# A minibinder against Atu0303

The target was the UPF0102 protein Atu0303 from Agrobacterium fabrum.

Target sequence: MAVDGQSNKRRKAERRGHAAEYWAALYLLLKGYRILAIRYRTRLGEIDLIARKKDLIAIIEVKARASGGSAVDAVGFHSQQRIRAAADLWLSRRRDAGRFSLRFDIVAVLPRRLPQHFIDAF

Starting binder sequence: MTRILRFTAEGDSEEEALRRLVALANAILAPDDDDGDAFRFIRLRLRRDPDGTWHVTFELERRQ

The predicted pose of the binder on its target:
Amino acid sequence: MAVDGQSNKRRKAERRGHAAEYWAALYLLLKGYRILAIRYRTRLGEIDLIARKKDLIAIIEVKARASGGSAVDAVGFHSQQRIRAAADLWLSRRRDAGRFSLRFDIVAVLPRRLPQHFIDAF
Amino acid sequence: MTRILRFTAEGDSEEEALRRLVALANAILAPDDDDGDAFRFIRLRLRRDPDGTWHVTFELERRQ
């Protein structure tokens, strides 16, 4: 049984999410972060953005919203597990890993508005 | 007096133009020991030419 309608909706949301990730990255740059990775993919999970400010590494989940009235959805438990696994892997590949603290944030991207940055969101 | 910084990039897709813009801005705007916001956001424009090329413009104001 084909689920063509659900597949098309998912692909449209994915494309919008990709643009949103770059918008979020620009916003973080304005806040003084350096972007270390965008769409860091591993076999364990995927991280939308990895950004650094001094000794802090922010692991960012980007939420793309169609309207400004929606609340920011929490990151689900399984998504959190995958993100944390990917973050541990990313950190394990760095020679300076012991220098950094990790923080898990959400950046919500809305049309025609500045993004909202939710620090320590999960 | 404020200074306006303008970054531009182009690409064959919206994502590519934005990706190139982020790479450019990341190289220029985020020094290692920046403690605060040195810039204020002015505008981000995304435009597609009739030939399919995407253009993005990112404008900032340097804080005094």
């Amino acid at each position: 049984m084909a689920v063509d309608g659900q597949s098309n909706k998912r692909r449209k949301a994915e494309r919008r999410g990709h643009a949103a990730e770059y918008w979020a990255a620009l916003y973080l740059l304005l806040k003084g972060y350096r972007i270390l990775a965008i769409r860091y993919r591993t076999r364990l999970g995927e991280i939308d953005l990895i950004a650094r400010k001094k000794d802090l590494i922010a692991i960012i989940e980007v939420k793309a919203r169609a309207s400004g009235g929606s609340a920011v959805d929490a990151v689900g438990f399984h998504s959190q597990q995958r993100i944390r696994a990917a973050a541990d892997l990313w950190l394990s590949r760095r020679r300076d890993a012991g220098r950094f603290s990790l923080r898990f944030d959400i950046v919500a991207v809305l049309p025609r508005r500045l993004p909202q940055h939710f620090i320590d969101a999960f | 007096m404020t200074r306006i910084l303008r970054f531009t990039a182009e690409g064959d897709s919206e994502e590519e133009a934005l990706r190139r813009l982020v790479a450019l801005a990341n190289a220029i705007l985020a020094p290692d020991d920046d403690d605060g916001d040195a810039f204020r956001f002015i505008r981000l424009r995304l435009r597609r030419d009739p030939d399919g090329t995407w253009h993005v413009t990112f404008e900032l104001e340097r804080r005094q």

Every structure here came from a model, and every effect on binding was predicted from those structures, not measured.

## The binder's helix and the neighbouring sheet

We began with two mutations in the binder's helix, Arg19→Glu and Asn26→Asp. Arg19 had rested on the target's Tyr22, while Asn26 had packed against the target's Leu29 and Ile35 and hydrogen-bonded to the Ile35 backbone. The pair brought a predicted loss, so the starting design remained the running best. Glu19 still met Tyr22, but Asp26 kept only Leu29. Aspartate lacks asparagine's amide hydrogen-bond donor, which may have mattered, though the two mutations could not be judged separately.

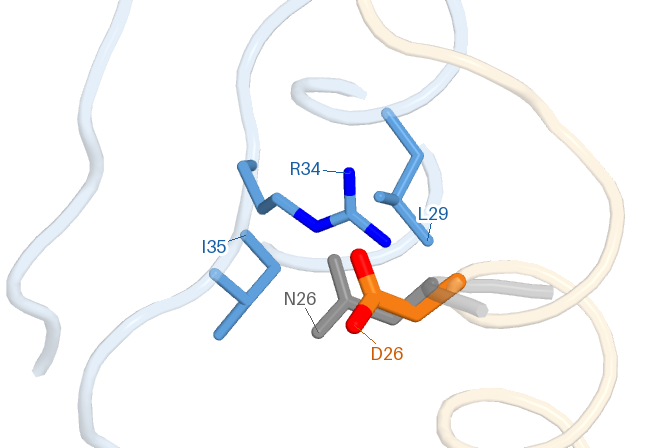
Asn26→Asp beside target Leu29, Arg34 and Ile35, with the old side chain gray, the new one orange and the target's residues blue. Dashes in these pictures mark polar contacts in a single prediction; the discussion ignores those that don't recur across predictions.

Round two tried Asn26→Glu alone, at that same contact with target Leu29 and Ile35. Again the prediction was a loss. Glu26 touched Leu29 but neither packed on Ile35 nor bonded to its backbone, and the binder's Leu44 slipped off target Leu26. A longer, charged side chain apparently made a poor substitute for the small amide.

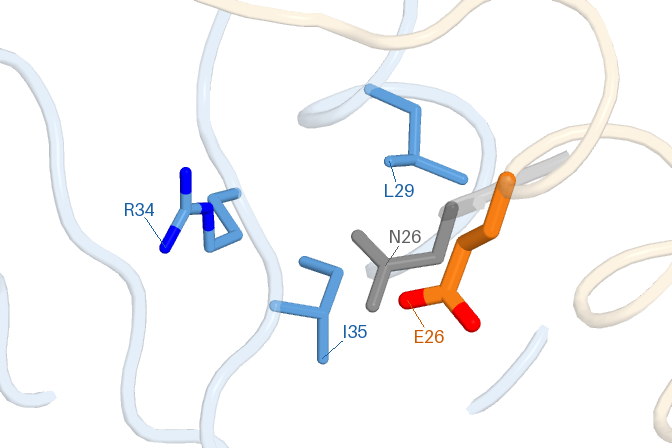
Asn26→Glu with the target's Leu29, Arg34 and Ile35.

Over on the binder's second strand, Leu44→Phe enlarged a residue that lay against target Trp23 and Leu26. Predicted binding stayed about level, and we kept leucine. The phenylalanine ring reached the same partners, suggesting that this greasy patch had room for it but nothing extra to offer.

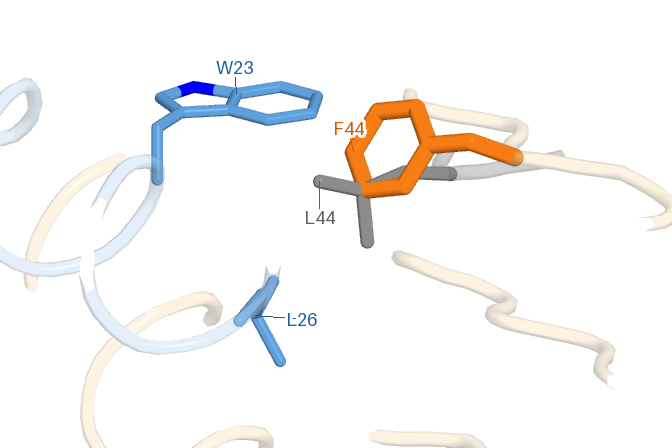
Leu44→Phe next to target Trp23 and Leu26.

Round four, Asn26→Tyr, put an aromatic ring where the amide had met target Leu29 and the side chain and backbone of Ile35. This came out as a predicted loss. Tyr26 packed on both residues and added packing and a hydrogen bond with target Arg34, but the bond to the Ile35 backbone disappeared. The binder's Leu21 also left target Leu26, and its Val22 left target Ala25. The bulky ring may have won its new contacts by unseating the helix.

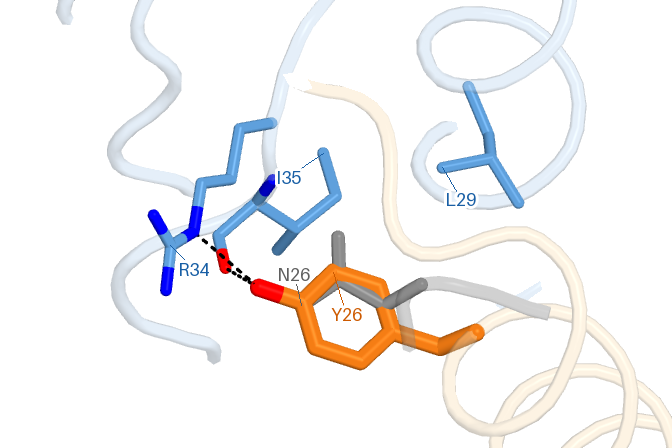
Asn26→Tyr among target Leu29, Arg34 and Ile35.

Next came Leu60→Ser, in the binder's third strand, where leucine had packed on target Leu30. A predicted loss followed. Serine hardly reached Leu30, and the binder's Leu18 lost its contact with target Tyr22. A small polar group probably left the target's leucine poorly covered.

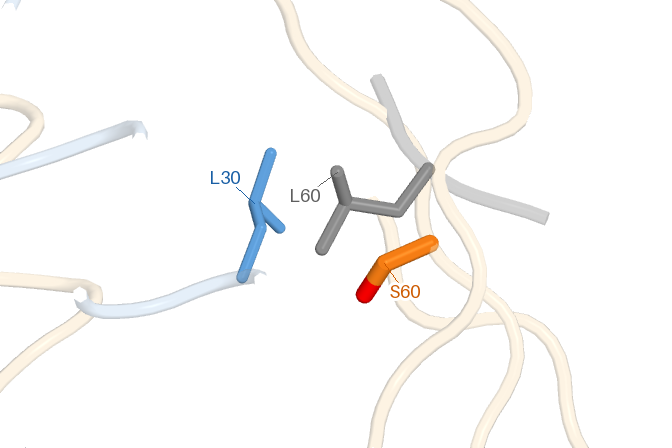
Leu60→Ser opposite the target's Leu30.

## The start of the helix and the middle of its face

Glu15→Arg reversed a charge on the binder. The glutamate had packed on target His18 and Tyr22 and formed a salt bridge with target Arg39. The prediction barely moved, and Glu15 stayed. Arg15 preserved the packing and traded the salt bridge for a hydrogen bond to His18. Either the new bond compensated, or the salt bridge had been worth little.

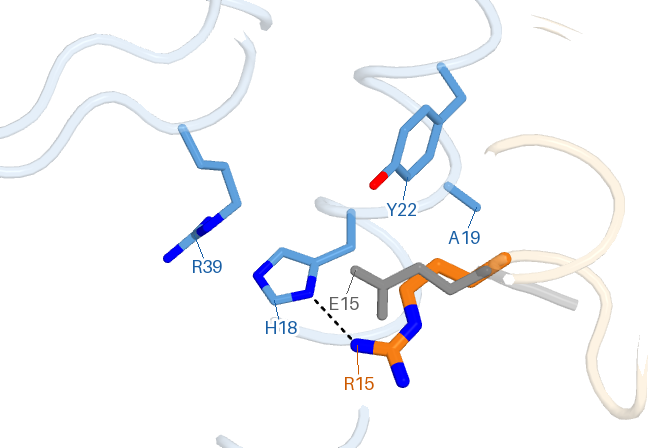
Glu15→Arg with target His18, Ala19, Tyr22 and Arg39.

In round seven, Leu21→Tyr replaced a binder residue that sat against target Leu26. The predicted loss was large. The complex could no longer be modelled with confidence, so there were no new contacts to trust. Perhaps a big ring with a polar tip did not fit this hydrophobic spot.

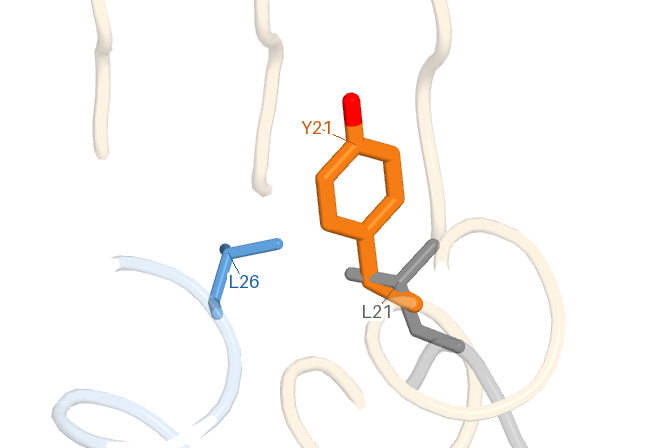
Leu21→Tyr near the target's Leu26.

Leu18→Val shortened a binder side chain that had spanned target Ala19, Tyr22 and Trp23. Predicted binding was essentially unchanged, and the starting design was still the running best. Valine held on to both aromatic residues, while the binder's Glu15 took up contact with Ala19 and its Glu14 hydrogen-bonded to Trp23. Further off, binder Phe41 let go of target Leu114. These small shifts seemed to cancel out.

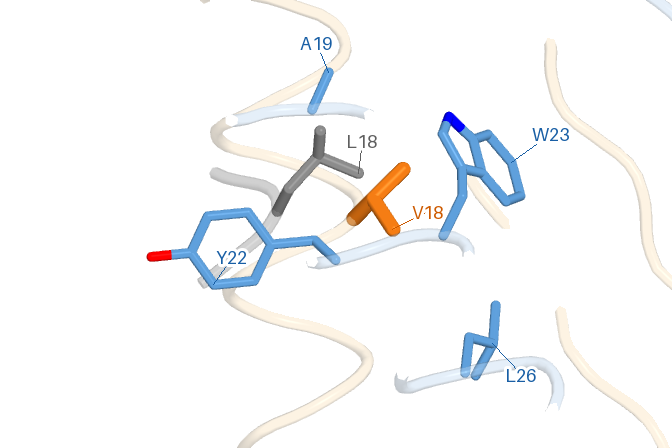
Leu18→Val facing target Ala19, Tyr22, Trp23 and Leu26.

## The sheet and loop around the target's Leu29 and Leu30

Round nine was Phe39→Tyr, on the binder's second strand, where the ring had only grazed target Leu30. It earned a predicted gain and became the running best. Tyr39 touched Leu30 just as lightly in this model, so the contacts did not explain what the added hydroxyl contributed.

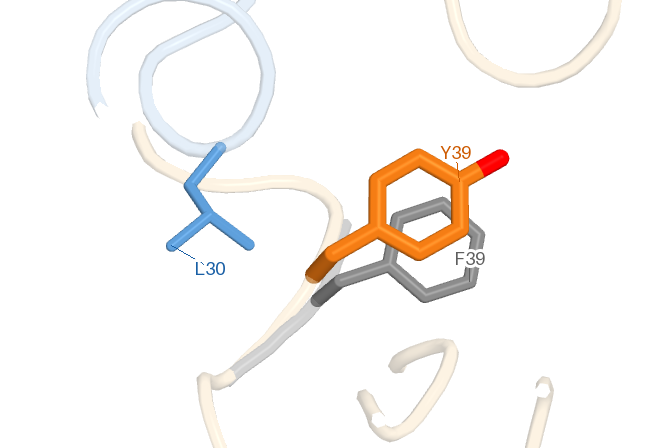
Phe39→Tyr alongside the target's Leu30.

With Tyr39 in place, we tried Ala38→Lys at a binder loop position that had no lasting contact with the target. No real change was predicted, and alanine was retained. Lysine found no steady partner either, so its charge presumably had little to act on. The binder's Glu14 drifted off target Ala19 at no evident cost.

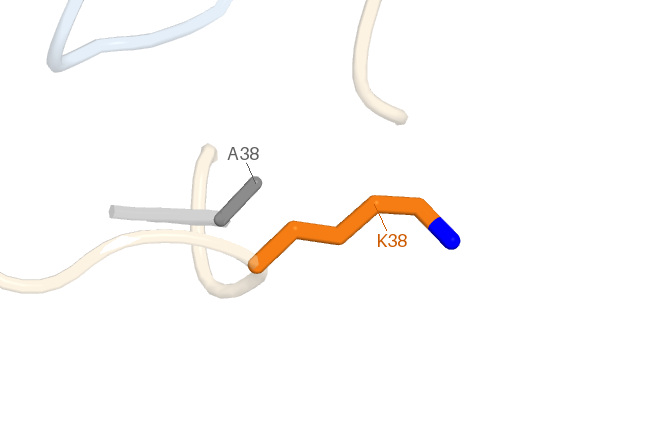
Ala38→Lys, with no target residue near enough to be drawn.

Round eleven combined Leu5→Phe and Phe58→Trp in the binder's sheet. Leu5 had made no steady contact with the target, whereas Phe58 had packed on target Leu26 and Leu30. Together they gave a predicted gain, and both entered the running best. Phe5 stayed clear of the target, and Trp58 covered the same leucines as before. Elsewhere, binder Glu14 and Leu18 lost contact with target Ala19, and binder Phe41 with target Leu114. The broader indole may have covered the leucines better, or Phe5 may have firmed up the fold, but this round could not tell us which.

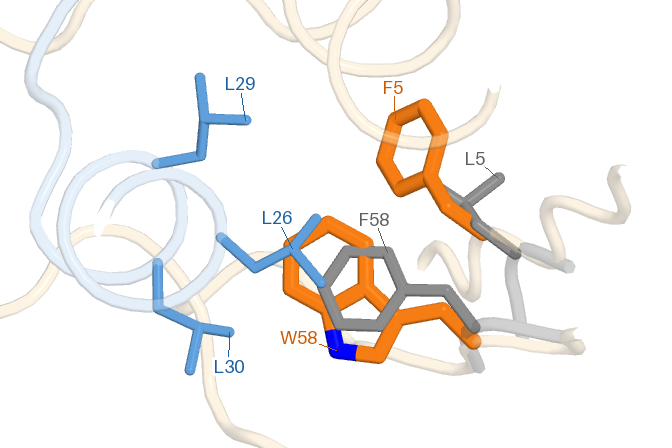
Phe58→Trp and Leu5→Phe, shown with target Leu26, Leu29 and Leu30.

The binder has its own Leu29, in the loop after the helix, and it had just brushed the target's Leu29. Round twelve made the mutation Leu29→Lys. The result was a large predicted loss. This came even though Lys29 packed on the target's leucine and hydrogen-bonded to its backbone, so the new contacts offered no explanation. The binder's leucine may have been supporting its own loop.

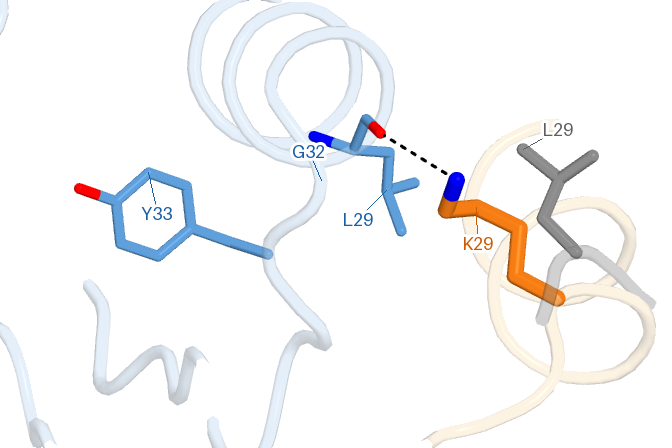
The binder's Leu29→Lys with target Leu29, Gly32 and Tyr33.

## Contacts with the target's Tyr22 and Leu30

Arg19→Leu returned us to the binder residue lying on target Tyr22. It registered as a predicted loss. Leu19 still packed on the ring, and binder Glu15 gained contact with target Ala19, so no missing contact accounted for the drop. Arginine can lay its flat, positive end over an aromatic ring, and leucine may have been unable to match that.

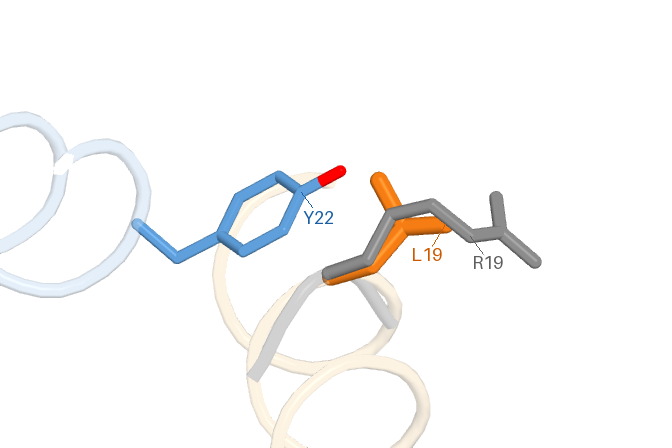
Arg19→Leu against the target's Tyr22.

Round fourteen, Leu60→Val, trimmed the binder leucine that packed on target Leu30. Here we saw a predicted gain, and Val60 joined the running best. Valine maintained the contact, although binder Phe41 stopped packing on Leu30. Unlike the serine tried earlier, valine kept the position hydrophobic, and its branched shape suits a β-strand, which may be why it outdid leucine.

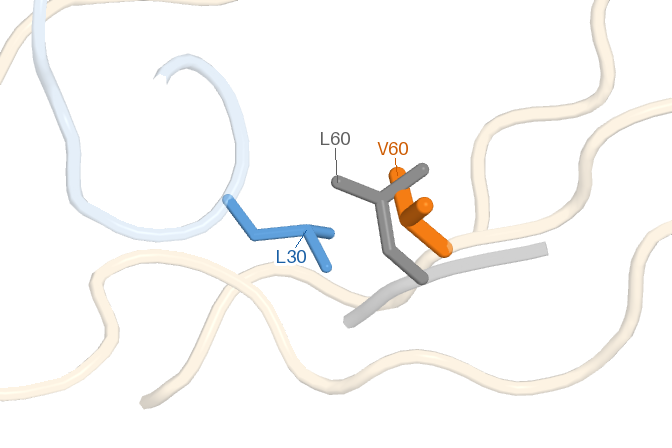
Leu60→Val beside target Leu30.

Then Arg19→Ile and Leu29→Asn went in together, replacing the binder's arginine on target Tyr22 and the loop leucine that skimmed target Leu29. For this pair, the predicted loss was large. Ile19 stayed on Tyr22, while Asn29 made only faint contact with target Leu29, Tyr33 and Arg34.

The binder's loop also changed partners. Its Pro31 left target Arg34 and its Asp32 lost a backbone hydrogen bond with target Gly32, while its Asp33 and Asp35 made backbone hydrogen bonds to target Lys54 and Lys53, respectively. Binder Leu18 came off target Tyr22, and binder Phe41 returned to target Leu30. The rearrangement fitted the idea that leucine supported the loop, but both positions had already been sensitive on their own, so neither mutation could take all the blame.

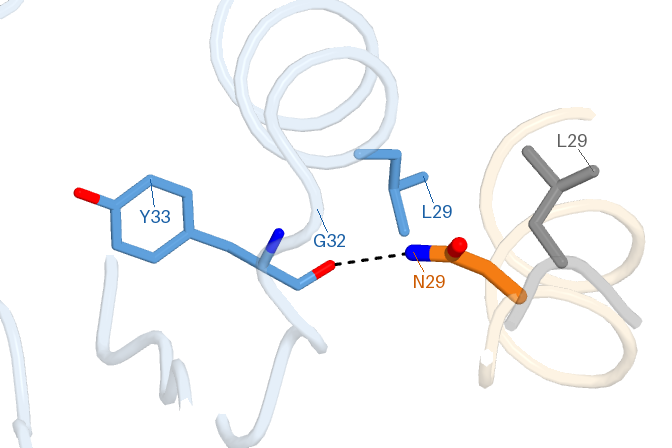
The binder's Leu29→Asn near target Leu29, Gly32 and Tyr33.

## Backbone contacts and the aromatic side chains

Round sixteen paired Asn26→Asp with Tyr39→Phe. Asn26 had held its usual place on target Leu29 and Ile35, and by now Tyr39 both packed on target Leu30 and shared a backbone-to-backbone hydrogen bond with it. A large predicted loss resulted. Phe39 preserved those contacts. Asp26 stayed on Leu29, formed a salt bridge with target Arg34 and this time kept a hydrogen bond to the Ile35 backbone, yet no longer packed on Ile35. In the binder's loop, Asp32 and Asp34 lost their hydrogen bonds with target Gly32 and Lys53, respectively. Both mutations may have contributed, since one undid an earlier gain and no replacement for Asn26 had combined Ile35 packing with the backbone bond.

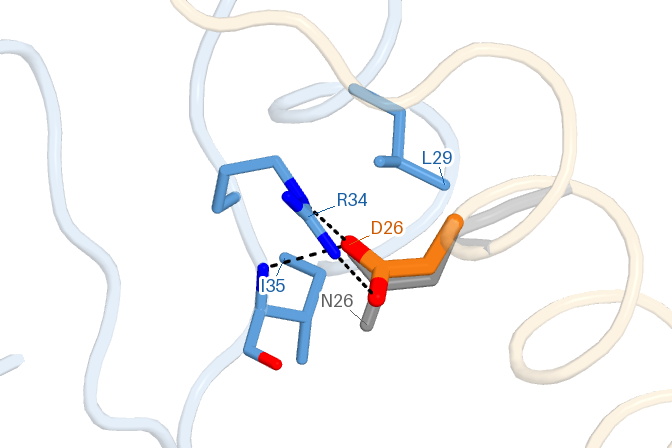
Asn26→Asp with the target's Leu29, Arg34 and Ile35.

Glu14→Arg and Phe41→Tyr altered two binder residues that were by then marginal, with Glu14 grazing target Trp23 and Phe41 grazing target Leu30. The combination produced a predicted loss and was dropped. Arg14 had no stable partner on the target, and Tyr41 packed on target Leu114. These modest changes did not reveal which mutation was responsible, or why.

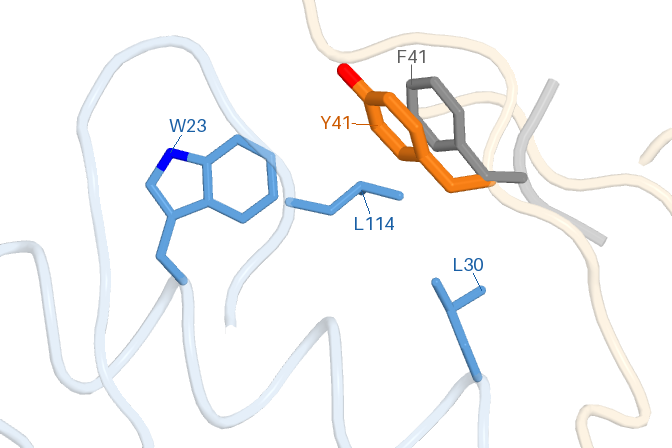
Phe41→Tyr with target Trp23, Leu30 and Leu114.

In round eighteen, Trp58→Phe restored the binder's original ring over target Leu26 and Leu30, leaving Phe5 in place. That meant a large predicted loss, so tryptophan stayed. Phe58 touched the same leucines, and binder Phe41 regained its packing on Leu30. This single mutation showed that Trp58 itself mattered in the running best, probably because its larger surface covered the leucines more fully. Whether Phe5 also helped remained open.

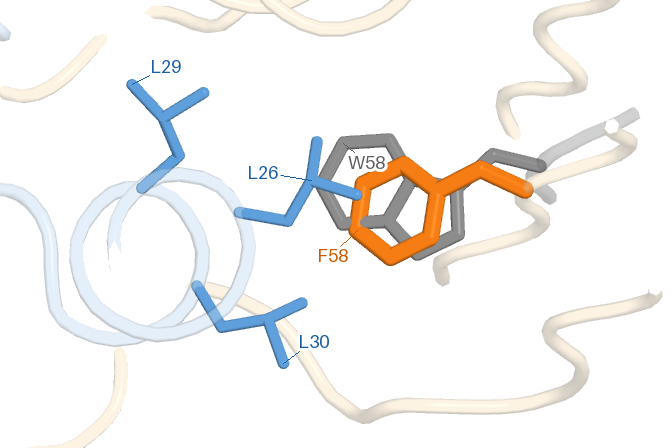
Trp58→Phe over target Leu26, Leu29 and Leu30.

## The resulting complex

The best design overall was the one from round fourteen, carrying Leu5→Phe, Phe39→Tyr, Phe58→Trp and Leu60→Val. It represented a large predicted gain over the start, and its interface was modelled with confidence.

Final binder sequence: MTRIFRFTAEGDSEEEALRRLVALANAILAPDDDDGDAYRFIRLRLRRDPDGTWHVTWEVERRQ

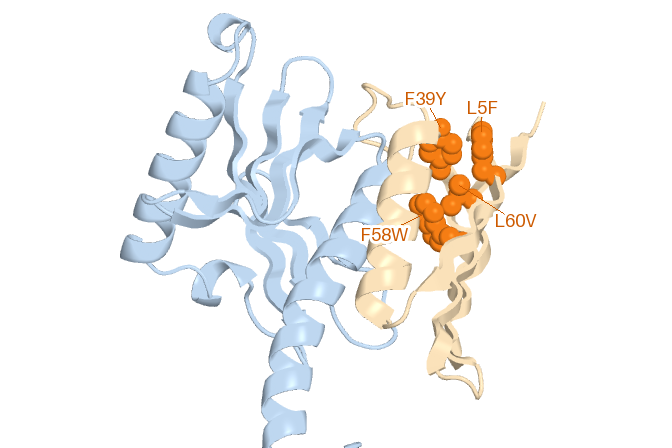
The whole final complex, with the target pale blue, the binder pale orange and the side chains that differ from the start as orange spheres.

## What this target wants from a binder

The predictions favored well-fitted hydrophobic cover for the target's Leu26 and Leu30. On the binder, that meant a broad tryptophan at 58, a compact valine at 60 and leucine at 21, with the untested Val22 alongside. Tyrosine was preferred to phenylalanine at 39, for reasons the contacts left unclear.

Along the binder's helix, they favored arginine at 19 over target Tyr22 and asparagine at 26, which both packed on target Ile35 and bonded to its backbone. They also favored keeping leucine at binder position 29, ahead of a loop that met target Lys31, Gly32, Arg34, Lys53 and Lys54 in the final model. Binder positions 15, 18, 38 and 44 each tolerated the one substitution tried.

The changes to avoid, by these predictions, were tyrosine at binder position 21, acids or a bulky ring at 26, leucine at 19, lysine at 29, serine at 60 and a return to phenylalanine at 58. An added hydrogen bond or salt bridge was no guarantee of a predicted gain, and the mutations that were kept next to the target all refined its hydrophobic contacts around Leu30.